# Designing a minibinder for 3-isopropylmalate dehydratase

The target is the small subunit of 3-isopropylmalate dehydratase from Bacillales.

Target sequence: MIFSGNALVLGDNINTDLIIAGRHVASTDPIELSKYLFQDLDGDFINKIQYGDILIGGQNFGCGSSREHAPLAIKGAGISCVIAPSFSRIFFRNCINVGLPIIQCSKVNQVTKNFEKVRVNIKKGMAQNLTNGMEFKAQPIPDFIIGIMEAGGILEKIKKEMLQNN

Starting binder: MSEERKILINYLWRKVVEAVRRGEEEAFFNYLDALLTVAEGGKTPKEEYEPFEEQFRRYFKELQEELQ

In silico complex, binder last:
């Protein structure tokens, strides 16, 4: 699980209502939700995203409400991975559940400028800023959780197990 | 990760899959929450799925449709 893309850099305390406002959560379709991603922060945010870009936040990313719509909107926008020094527990689990890759890694948002090239290796627990040459060691992710990310979410992991005959 | 935790994860995973195959919705909710909690490095299972209940109900429904 290796991702490369342009950095989309944000600050601390990015709450789920900022990621996608509650007025837009009538659907769980990621593509529909993505149209409103970060609309209240920057009405042009969705137009700055290239497929595979990497979202880099600060402390307490995904704080606030427990809605799965926030990681669905991020995934639907074509963001490949989210890097932050810390995530709220419920947001972290919702990312895992819907198959949005995340990695807990300190200092990346402090030394990375918007649109610099970043690479993430989930299995090795590594992030790299390819523009400035810096490398960062991330918090290890347990193998079972990596398996859920590789499957594209917990629902997909269960479906695959059921298809392997029993 | 300790060997005990690996054994517990494998047990809970089997129980999740079993609950799906048997159509046991409440067991699915409880075992899935316990599995994810333990796998994330949490403490012993507490079966506290309330924040995820609507999501898990939707997953269970889709999994039942897949079995048909």
């Amino acid at each position: 699980m290796i991702f490369s893309g342009n950095a989309l850099v944000l600050g601390d305390n990015i709450n789920t209502d900022l990621i996608i406002a509650g007025r837009h959560v009538a659907s769980t379709d990621p593509i529909e939700l993505s149209k409103y991603l970060f609309q209240d922060l920057d009405g042009d945010f969705i137009n700055k995203i290239q497929y595979g870009d990497i979202l880099i936040g600060g402390q307490n990313f995904g704080c606030g409400s427990s809605r799965e719509h926030a990681p669905l909107a991020i995934k639907g926008a074509g963001i490949s991975c989210v890097i932050a020094p810390s995530f709220s527990r419920i947001f972290f689990r919702n990312c895992i559940n819907v198959g949005l890759p995340i990695i807990q890694c300190s200092k990346v948002n402090q030394v990375t400028k918007n649109f610099e090239k970043v690479r993430v290796n989930i299995k090795k627990g590594m992030a790299q800023n390819l523009t400035n040459g810096m490398e960062f060691k991330a918090q290890p992710i347990p193998d079972f959780i990596i398996g859920i990310m590789e499957a594209g979410g917990i629902l997909e992991k269960i479906k695959k197990e059921m298809l392997q005959n029993n | 990760m300790s060997e005990e935790r690996k054994i517990l994860i494998n047990y809970l995973w089997r129980k999740v899959v079993e609950a799906v195959r048997r159509g046991e919705e409440e067991a699915f909710f409880n075992y899935l929450d316990a599995l994810l909690t333990v796998a994330e490095g949490g403490k012993t299972p507490k079966e506290e799925y309330e924040p995820f209940e609507e999501q898990f109900r939707r997953y269970f429904k889709e999994l039942q449709e897949e079995l048909q």

None of these binders has been made or tested, so every structure and binding effect is a prediction.

## Binder helices 1 and 3

Problem: How does the mutant Ile9Thr + Glu62Met compare with the starting binder, our first parent sequence?

Solution: Predicted affinity is essentially unchanged, so the parent stays. On binder helix 1, threonine meets target Phe144 as isoleucine did. On helix 3, Met62 gives up a salt bridge to target Lys159 and rests against target Leu155, perhaps offsetting the loss.

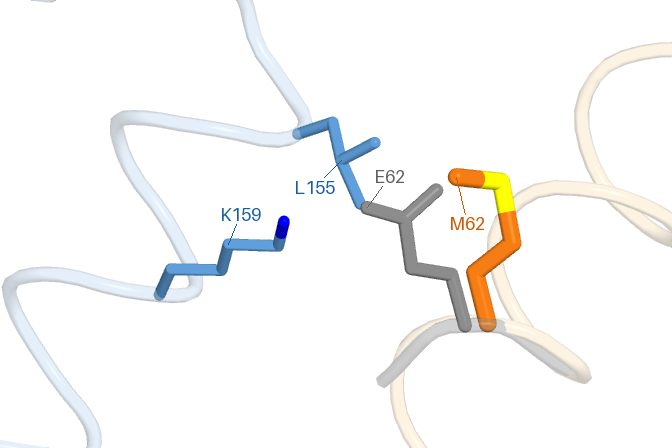
Glu62Met near target Leu155 and Lys159, with the old side chain gray, the new one orange and target residues blue. Only one of the repeated predictions is pictured each time, with dashes for its possible hydrogen bonds; the description keeps to bonds found in a majority of the models.

Problem: What does Met1Asp + Phe56Leu do?

Solution: This mutant ranks level with the parent sequence and is set aside. The binder's terminal Met1 only grazes target Pro142, as Phe56 on helix 3 does target Asn97. Neither replacement holds a contact, but there was apparently little to lose.

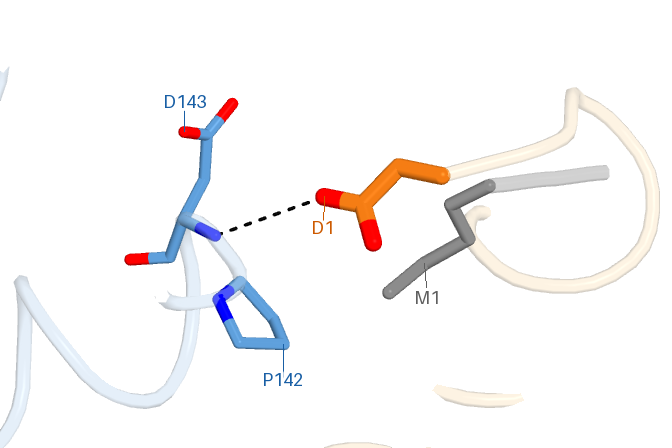
Met1Asp beside target Pro142 and Asp143.

Problem: How does Trp13Phe + Phe56Tyr fare?

Solution: It is a better predicted binder and becomes the parent sequence. Phe13 on helix 1 covers the same target residues as tryptophan: Phe144, Lys157, Ile158 and Glu161. Tyr56 adds a hydroxyl and hydrogen-bonds to target Asn97, which binder Gln55 stops doing. The closer fit to Asn97 may explain the gain, although neither swap is tried alone.

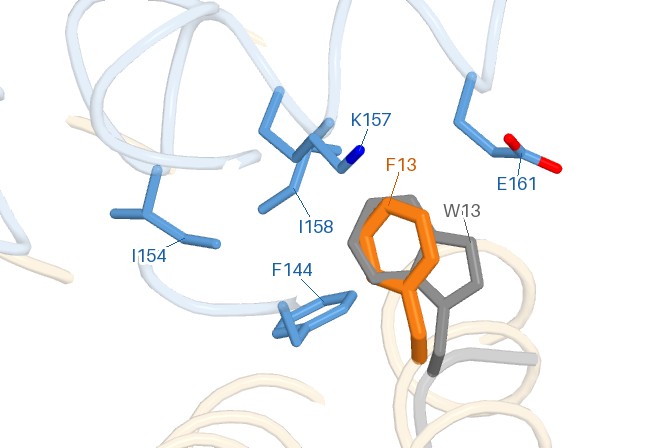
Trp13Phe among target Phe144, Lys157, Ile158 and Glu161.

Problem: What follows from Phe52Gln + Tyr56Phe + Leu63Gln + Leu67Met, all on helix 3?

Solution: Predicted affinity decreases sharply, and the parent sequence is kept. The binder shifts, and all the swapped positions disengage. Phe52 had lain against target Ile90, Arg93 and Asn94, Tyr56 against Asn97, Leu63 against Leu155, Ile158, Lys159 and Met162, and Leu67 against Met162. Polar glutamines probably cannot replace such hydrophobic anchors, and Phe56 lacks the hydrogen-bonding hydroxyl.

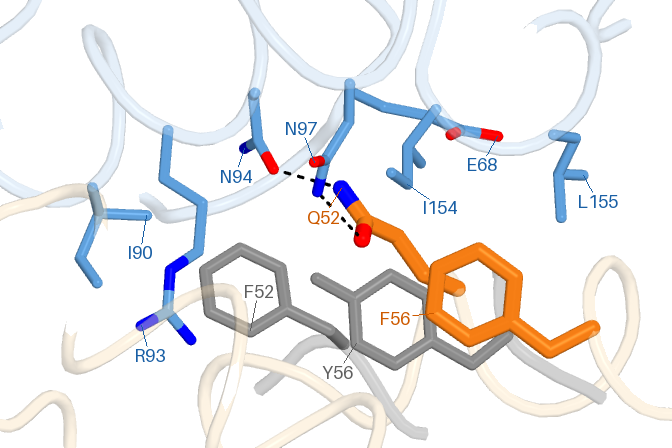
Phe52Gln + Tyr56Phe near target Ile90, Arg93, Asn94 and Asn97.

## Helix 2, the following loop and the binder's tail

Problem: Where does Leu36Asp + Thr44Ile + Leu63Phe + Leu67Val rank?

Solution: It ranks far lower than the parent sequence and is dropped. Asp36 on helix 2 still lies against target Arg93 but forms no salt bridge, so its charge may be poorly compensated. Phe63 loses target Met162, which Val67 retains. Ile44 in the loop newly reaches target Arg89, Ile90 and Arg93, without rescuing the mutant.

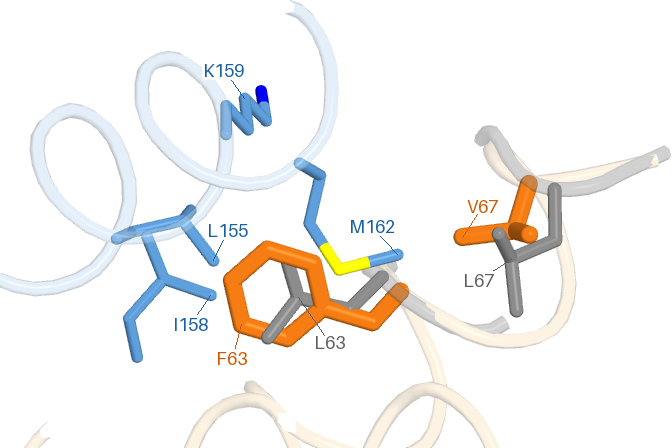
Leu63Phe + Leu67Val facing target Leu155, Ile158, Lys159 and Met162.

Problem: What is the effect of Ile9Val + Gly42Ile?

Solution: The pair is predicted to be tolerated, with no gain, so the parent sequence stands. The smaller Val9 still reaches target Phe144. Ile42 gives the loop a side chain that leans on target Arg89, but an added contact need not improve a design.

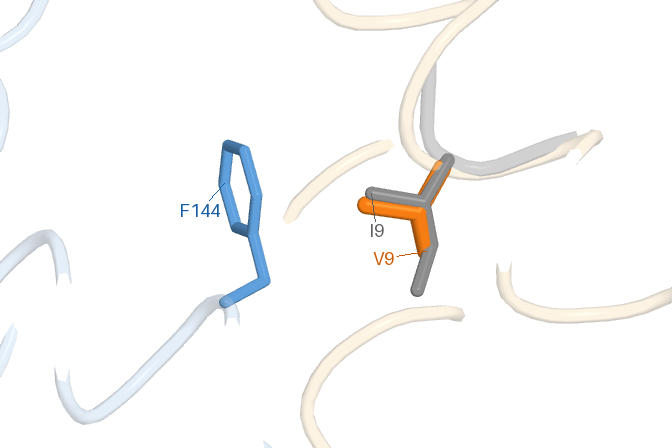
Ile9Val next to target Phe144.

Problem: How does Val16Thr + Ala39Phe + Thr44Gln + Glu66Val perform?

Solution: The result is a predicted loss, and the swaps are discarded. On helix 1, polar Thr16 loosens valine's hold on target Ile158. On helix 2, Phe39 adds target Pro142 to alanine's partners, Phe144 and Ile145, but neighboring Glu40 loses target Phe92, possibly through crowding. Gln44 only brushes target Arg89, while Val66 settles against target Lys159, Met162 and Leu163.

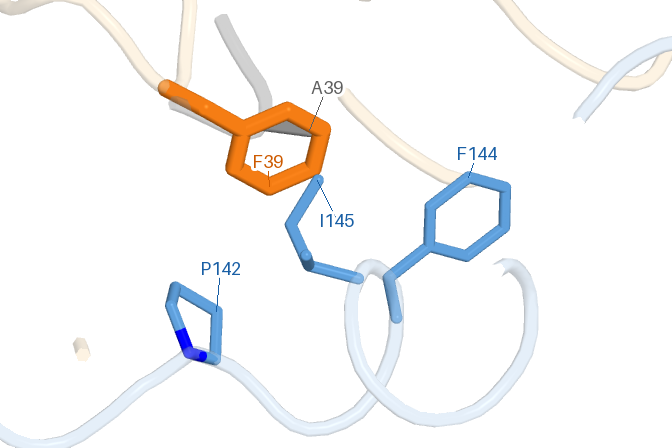
Ala39Phe against target Pro142, Phe144 and Ile145.

Problem: What happens with Asp33Leu + Thr37Asp + Gly42Ile + Glu66Ala?

Solution: Predicted affinity increases, and this mutant becomes the parent sequence. The salt bridge to target Arg93 moves one turn along helix 2, from Asp33 to Asp37, replacing threonine's hydrogen bond. Leu33 and Ala66 are marginal to the interface. Ile42 and binder Pro45 now lie against target Arg89, while binder Glu40 gains target Ile96 and binder Glu48 gains target Ile90. Better seating around the arginines is plausible, though Gly42Ile brought no gain alongside Ile9Val.

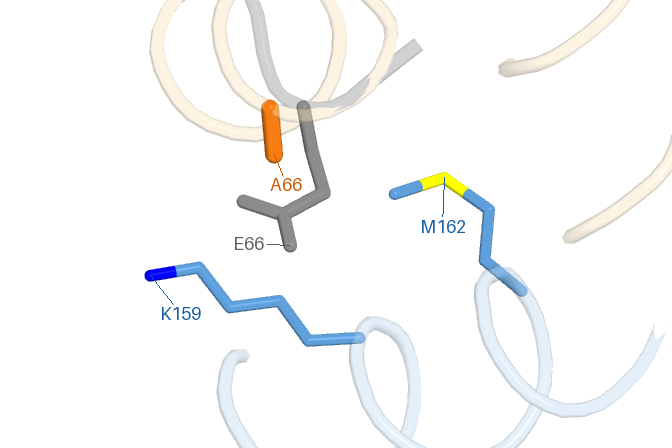
Glu66Ala near target Lys159 and Met162.

Problem: What comes of Leu35Phe + Glu40Asp, both on helix 2?

Solution: This is a poorer predicted binder, so the parent sequence remains. Asp40 preserves the salt bridge to target Arg93 but loses target Phe92 and Ile96, suggesting that glutamate's length matters as well as its charge. Phe35 reaches beyond target Phe144 to Ile148, while binder Ala39 comes away from Phe144.

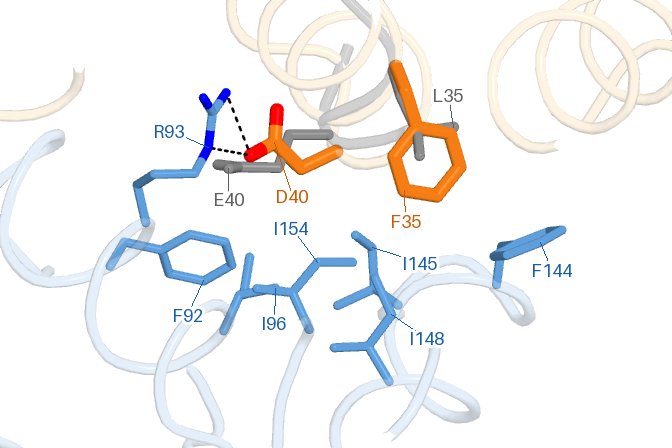
Glu40Asp + Leu35Phe near target Phe92, Arg93, Ile96, Phe144 and Ile148.

Problem: And Leu35Phe + Thr44Asp + Pro45Leu + Arg58Gln?

Solution: It ranks lower and is not adopted. Here Phe35 trades target Phe144 for Ile148. In the loop, Asp44 only skims target Arg89, and Leu45 loses proline's contact with it. Neutral Gln58 on helix 3 gives up the salt bridge to target Glu68. Any of these could contribute.

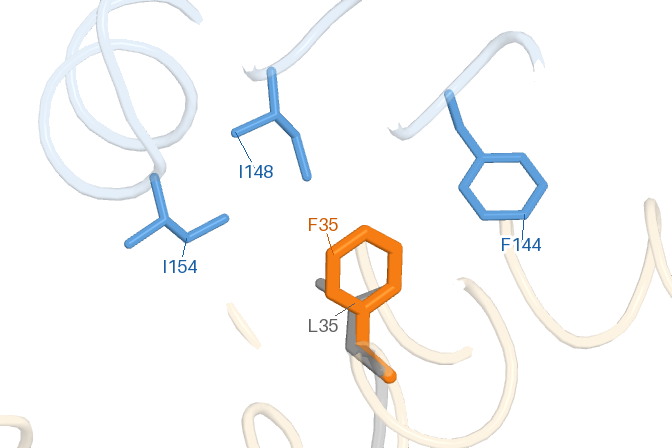
Leu35Phe beside target Phe144, Ile148 and Ile154.

## Around target Phe144 and Glu68

Problem: How does Ile9Tyr + Gln55Tyr + Tyr56Leu + Leu67Phe compare with the parent sequence?

Solution: The combination is predicted to be damaging and is left behind. Tyr55 still touches target Glu68 but lacks glutamine's hydrogen bonds to it and to target Asn94, and Leu56 lets go of target Asn97. Bulky Tyr9 keeps target Phe144 but may displace binder Phe13 and Leu35, which both lose it. Phe67 spreads onto target Lys159 and Leu163, evidently without compensating.

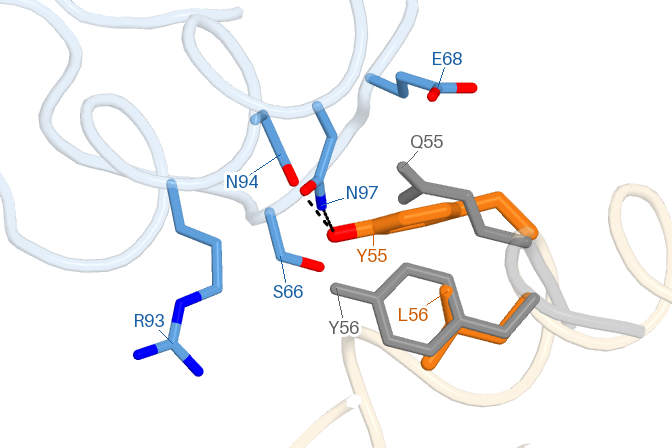
Gln55Tyr + Tyr56Leu facing target Glu68, Asn94 and Asn97.

Problem: What does Ile9Tyr + Val16Met + Glu48Tyr + Leu63Trp bring?

Solution: It brings a large predicted loss, and the parent sequence is retained. With Tyr9 present, binder Phe13 again loses target Phe144. Met16 keeps target Ile158, and Tyr48 on helix 3 keeps target Ile90 but forfeits the salt bridge to target Arg89. Trp63 retains leucine's partners and even hydrogen-bonds to the backbone of target Leu155. Its bulk may strain the fit, but the contacts do not fully explain so large a drop.

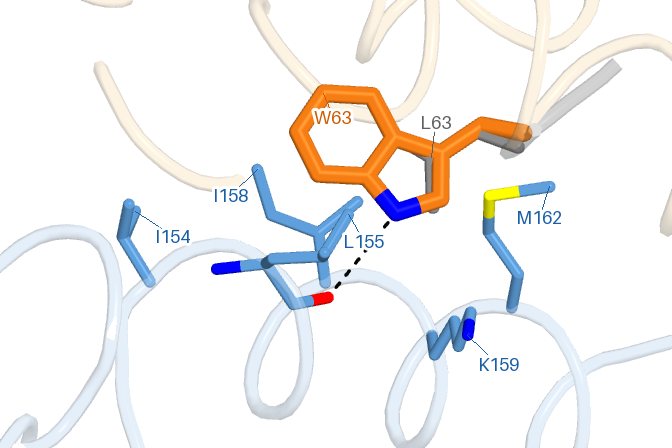
Leu63Trp among target Leu155, Ile158, Lys159 and Met162.

Problem: What is predicted for Ile9Met + Gln55Met + Arg58Thr + Ala66Met?

Solution: Predicted affinity holds steady, and so does the parent sequence. Met9 maintains contact with target Phe144. Met55 exchanges hydrogen bonds for packing against target Glu68 and Asn97, and Thr58 drops the salt bridge to Glu68. Met66 gains a firmer hold on target Lys159, Met162 and Leu163. Either the lost polar links matter little or the new packing balances them.

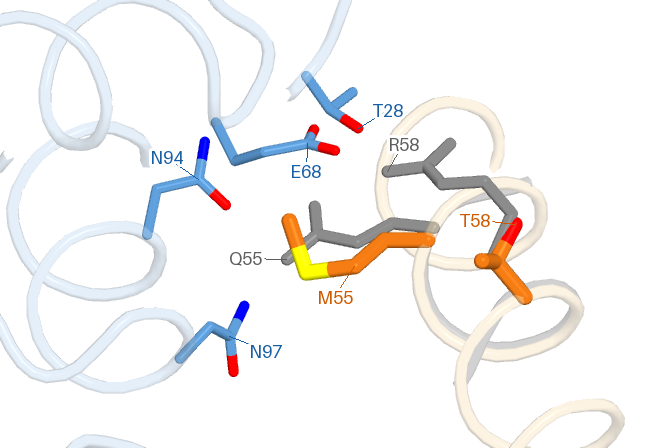
Gln55Met + Arg58Thr near target Glu68, Asn94 and Asn97.

## Around target Arg89, Ile90 and Arg93

Problem: How does Leu35Ile + Leu36Glu fare?

Solution: It is a much poorer predicted binder and is discarded. Ile35 keeps target Phe144, and Glu36 adds a salt bridge to target Arg93. However, binder Ala39 loses Phe144, and binder Glu40 loses target Phe92 and Ile96. Another acid near Asp37 and Glu40, or isoleucine's branching close to the backbone, may unsettle helix 2.

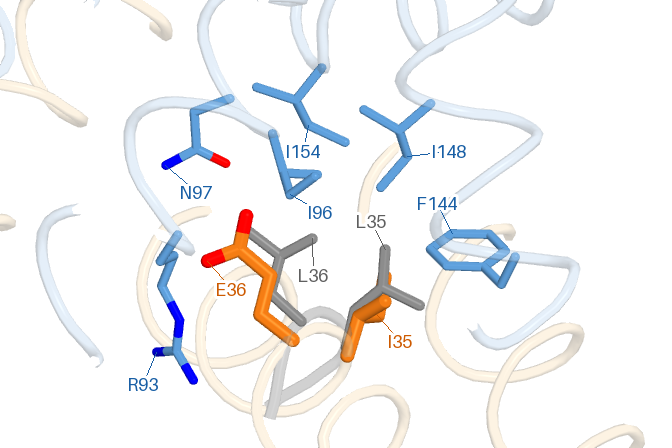
Leu36Glu + Leu35Ile near target Arg93, Ile96 and Phe144.

Problem: Where does Phe28Tyr + Leu35Phe + Leu36Tyr + Leu67Lys land?

Solution: It ranks lower, leaving the parent sequence in place. Tyr36 extends to target Ile96 and Ile145 and hydrogen-bonds to target Asn97, while Phe35 adds target Ile148. These rings may crowd binder Glu40, which again loses target Phe92 and Ile96. Tyr28 on helix 2 stays at the fringe of target Ile158, and Lys67 still meets target Met162.

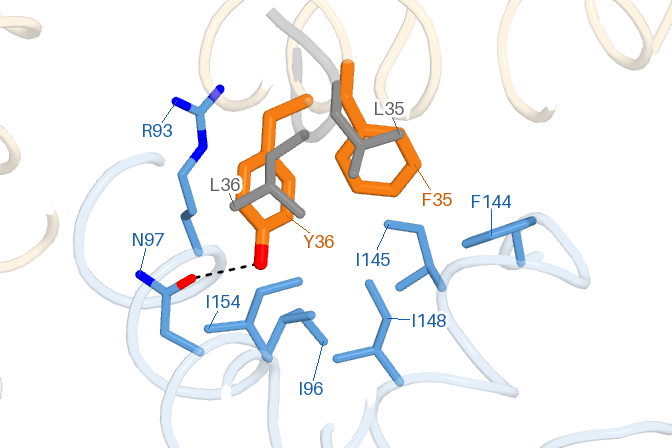
Leu36Tyr + Leu35Phe beside target Ile96, Asn97, Phe144 and Ile148.

Problem: What does Val20Leu + Glu48Val do?

Solution: Predicted affinity decreases, so neither swap is kept. Leu20 on helix 1 touches target Met162 as valine did. Val48 retains target Ile90 but cannot form a salt bridge with target Arg89, and binder Pro45 also leaves that arginine. The weakened hold on Arg89 is the likelier cause.

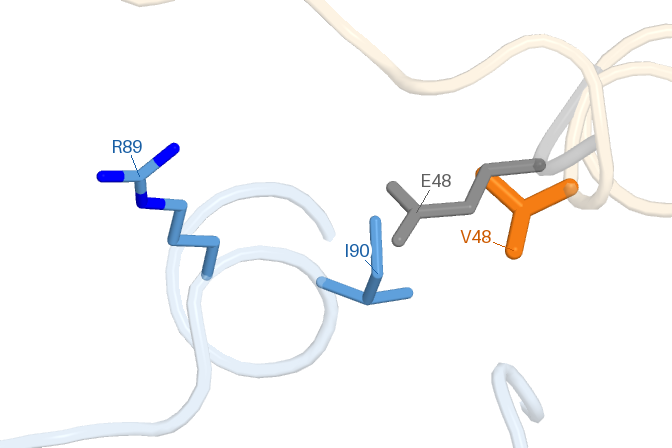
Glu48Val next to target Arg89 and Ile90.

Problem: What results from Ile9Glu + Leu33Ala + Pro45Tyr + Tyr59Val?

Solution: The outcome is a predicted loss, and the parent sequence is unchanged. Val59 on helix 3 keeps target Leu155 but loses tyrosine's contact with target Ile154 and its hydrogen bond to target Glu68. Tyr45 disengages from target Arg89, Glu9 puts a charge against hydrophobic target Phe144, and Ala33 stays marginal. Several of these effects may add up.

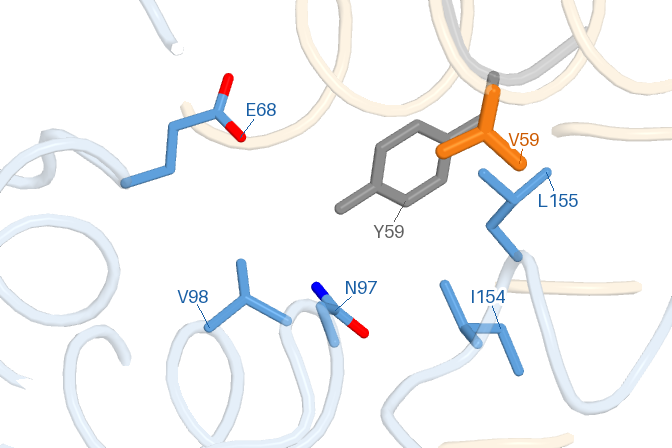
Tyr59Val near target Glu68, Ile154 and Leu155.

## The whole interface

The best design carries Trp13Phe + Asp33Leu + Thr37Asp + Gly42Ile + Phe56Tyr + Glu66Ala. It ranks far higher than the starting binder, and its interface is predicted with confidence.

Final binder: MSEERKILINYLFRKVVEAVRRGEEEAFFNYLLALLDVAEGIKTPKEEYEPFEEQYRRYFKELQEALQ

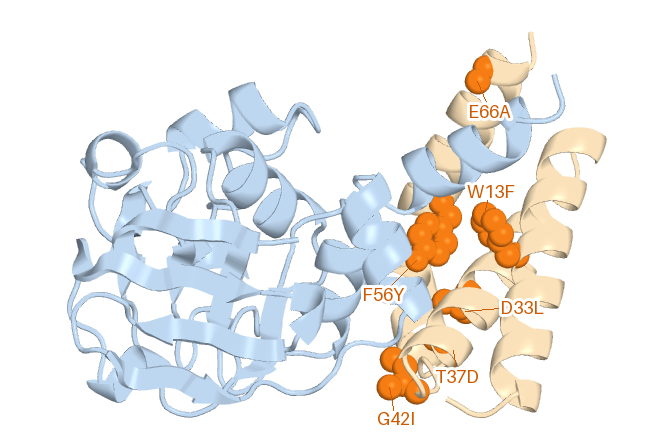
The final complex, with the target pale blue, the binder pale orange and side chains that differ from the start as orange spheres.

Because the swaps come in groups, each preference is an inference. The predictions favor closely fitted hydrophobic side chains over the target surface running from Phe144 to Met162: binder Phe13, Val16, Leu35, Ala39 and Leu63. Binder position 9 accepts isoleucine, valine, threonine or methionine.

Around target Arg89, Ile90 and Arg93, they favor binder acids at 37, 40 and 48, with glutamate's reach at 40, supported by nonpolar Leu36, Pro45 and Phe52. Binder Tyr56 and Tyr59 combine packing with hydrogen bonds to target Asn97 and Glu68, respectively. The salt bridges from binder Arg58 and Glu62 appear replaceable.

The predictions argue against acids at binder position 36, rings at 9, 35, 36 and 39, and stripping the hydroxyl from Tyr56. Above all, they favor keeping binder Leu63, since every mutant that replaces it, whether with a polar or an aromatic side chain, ranks far lower.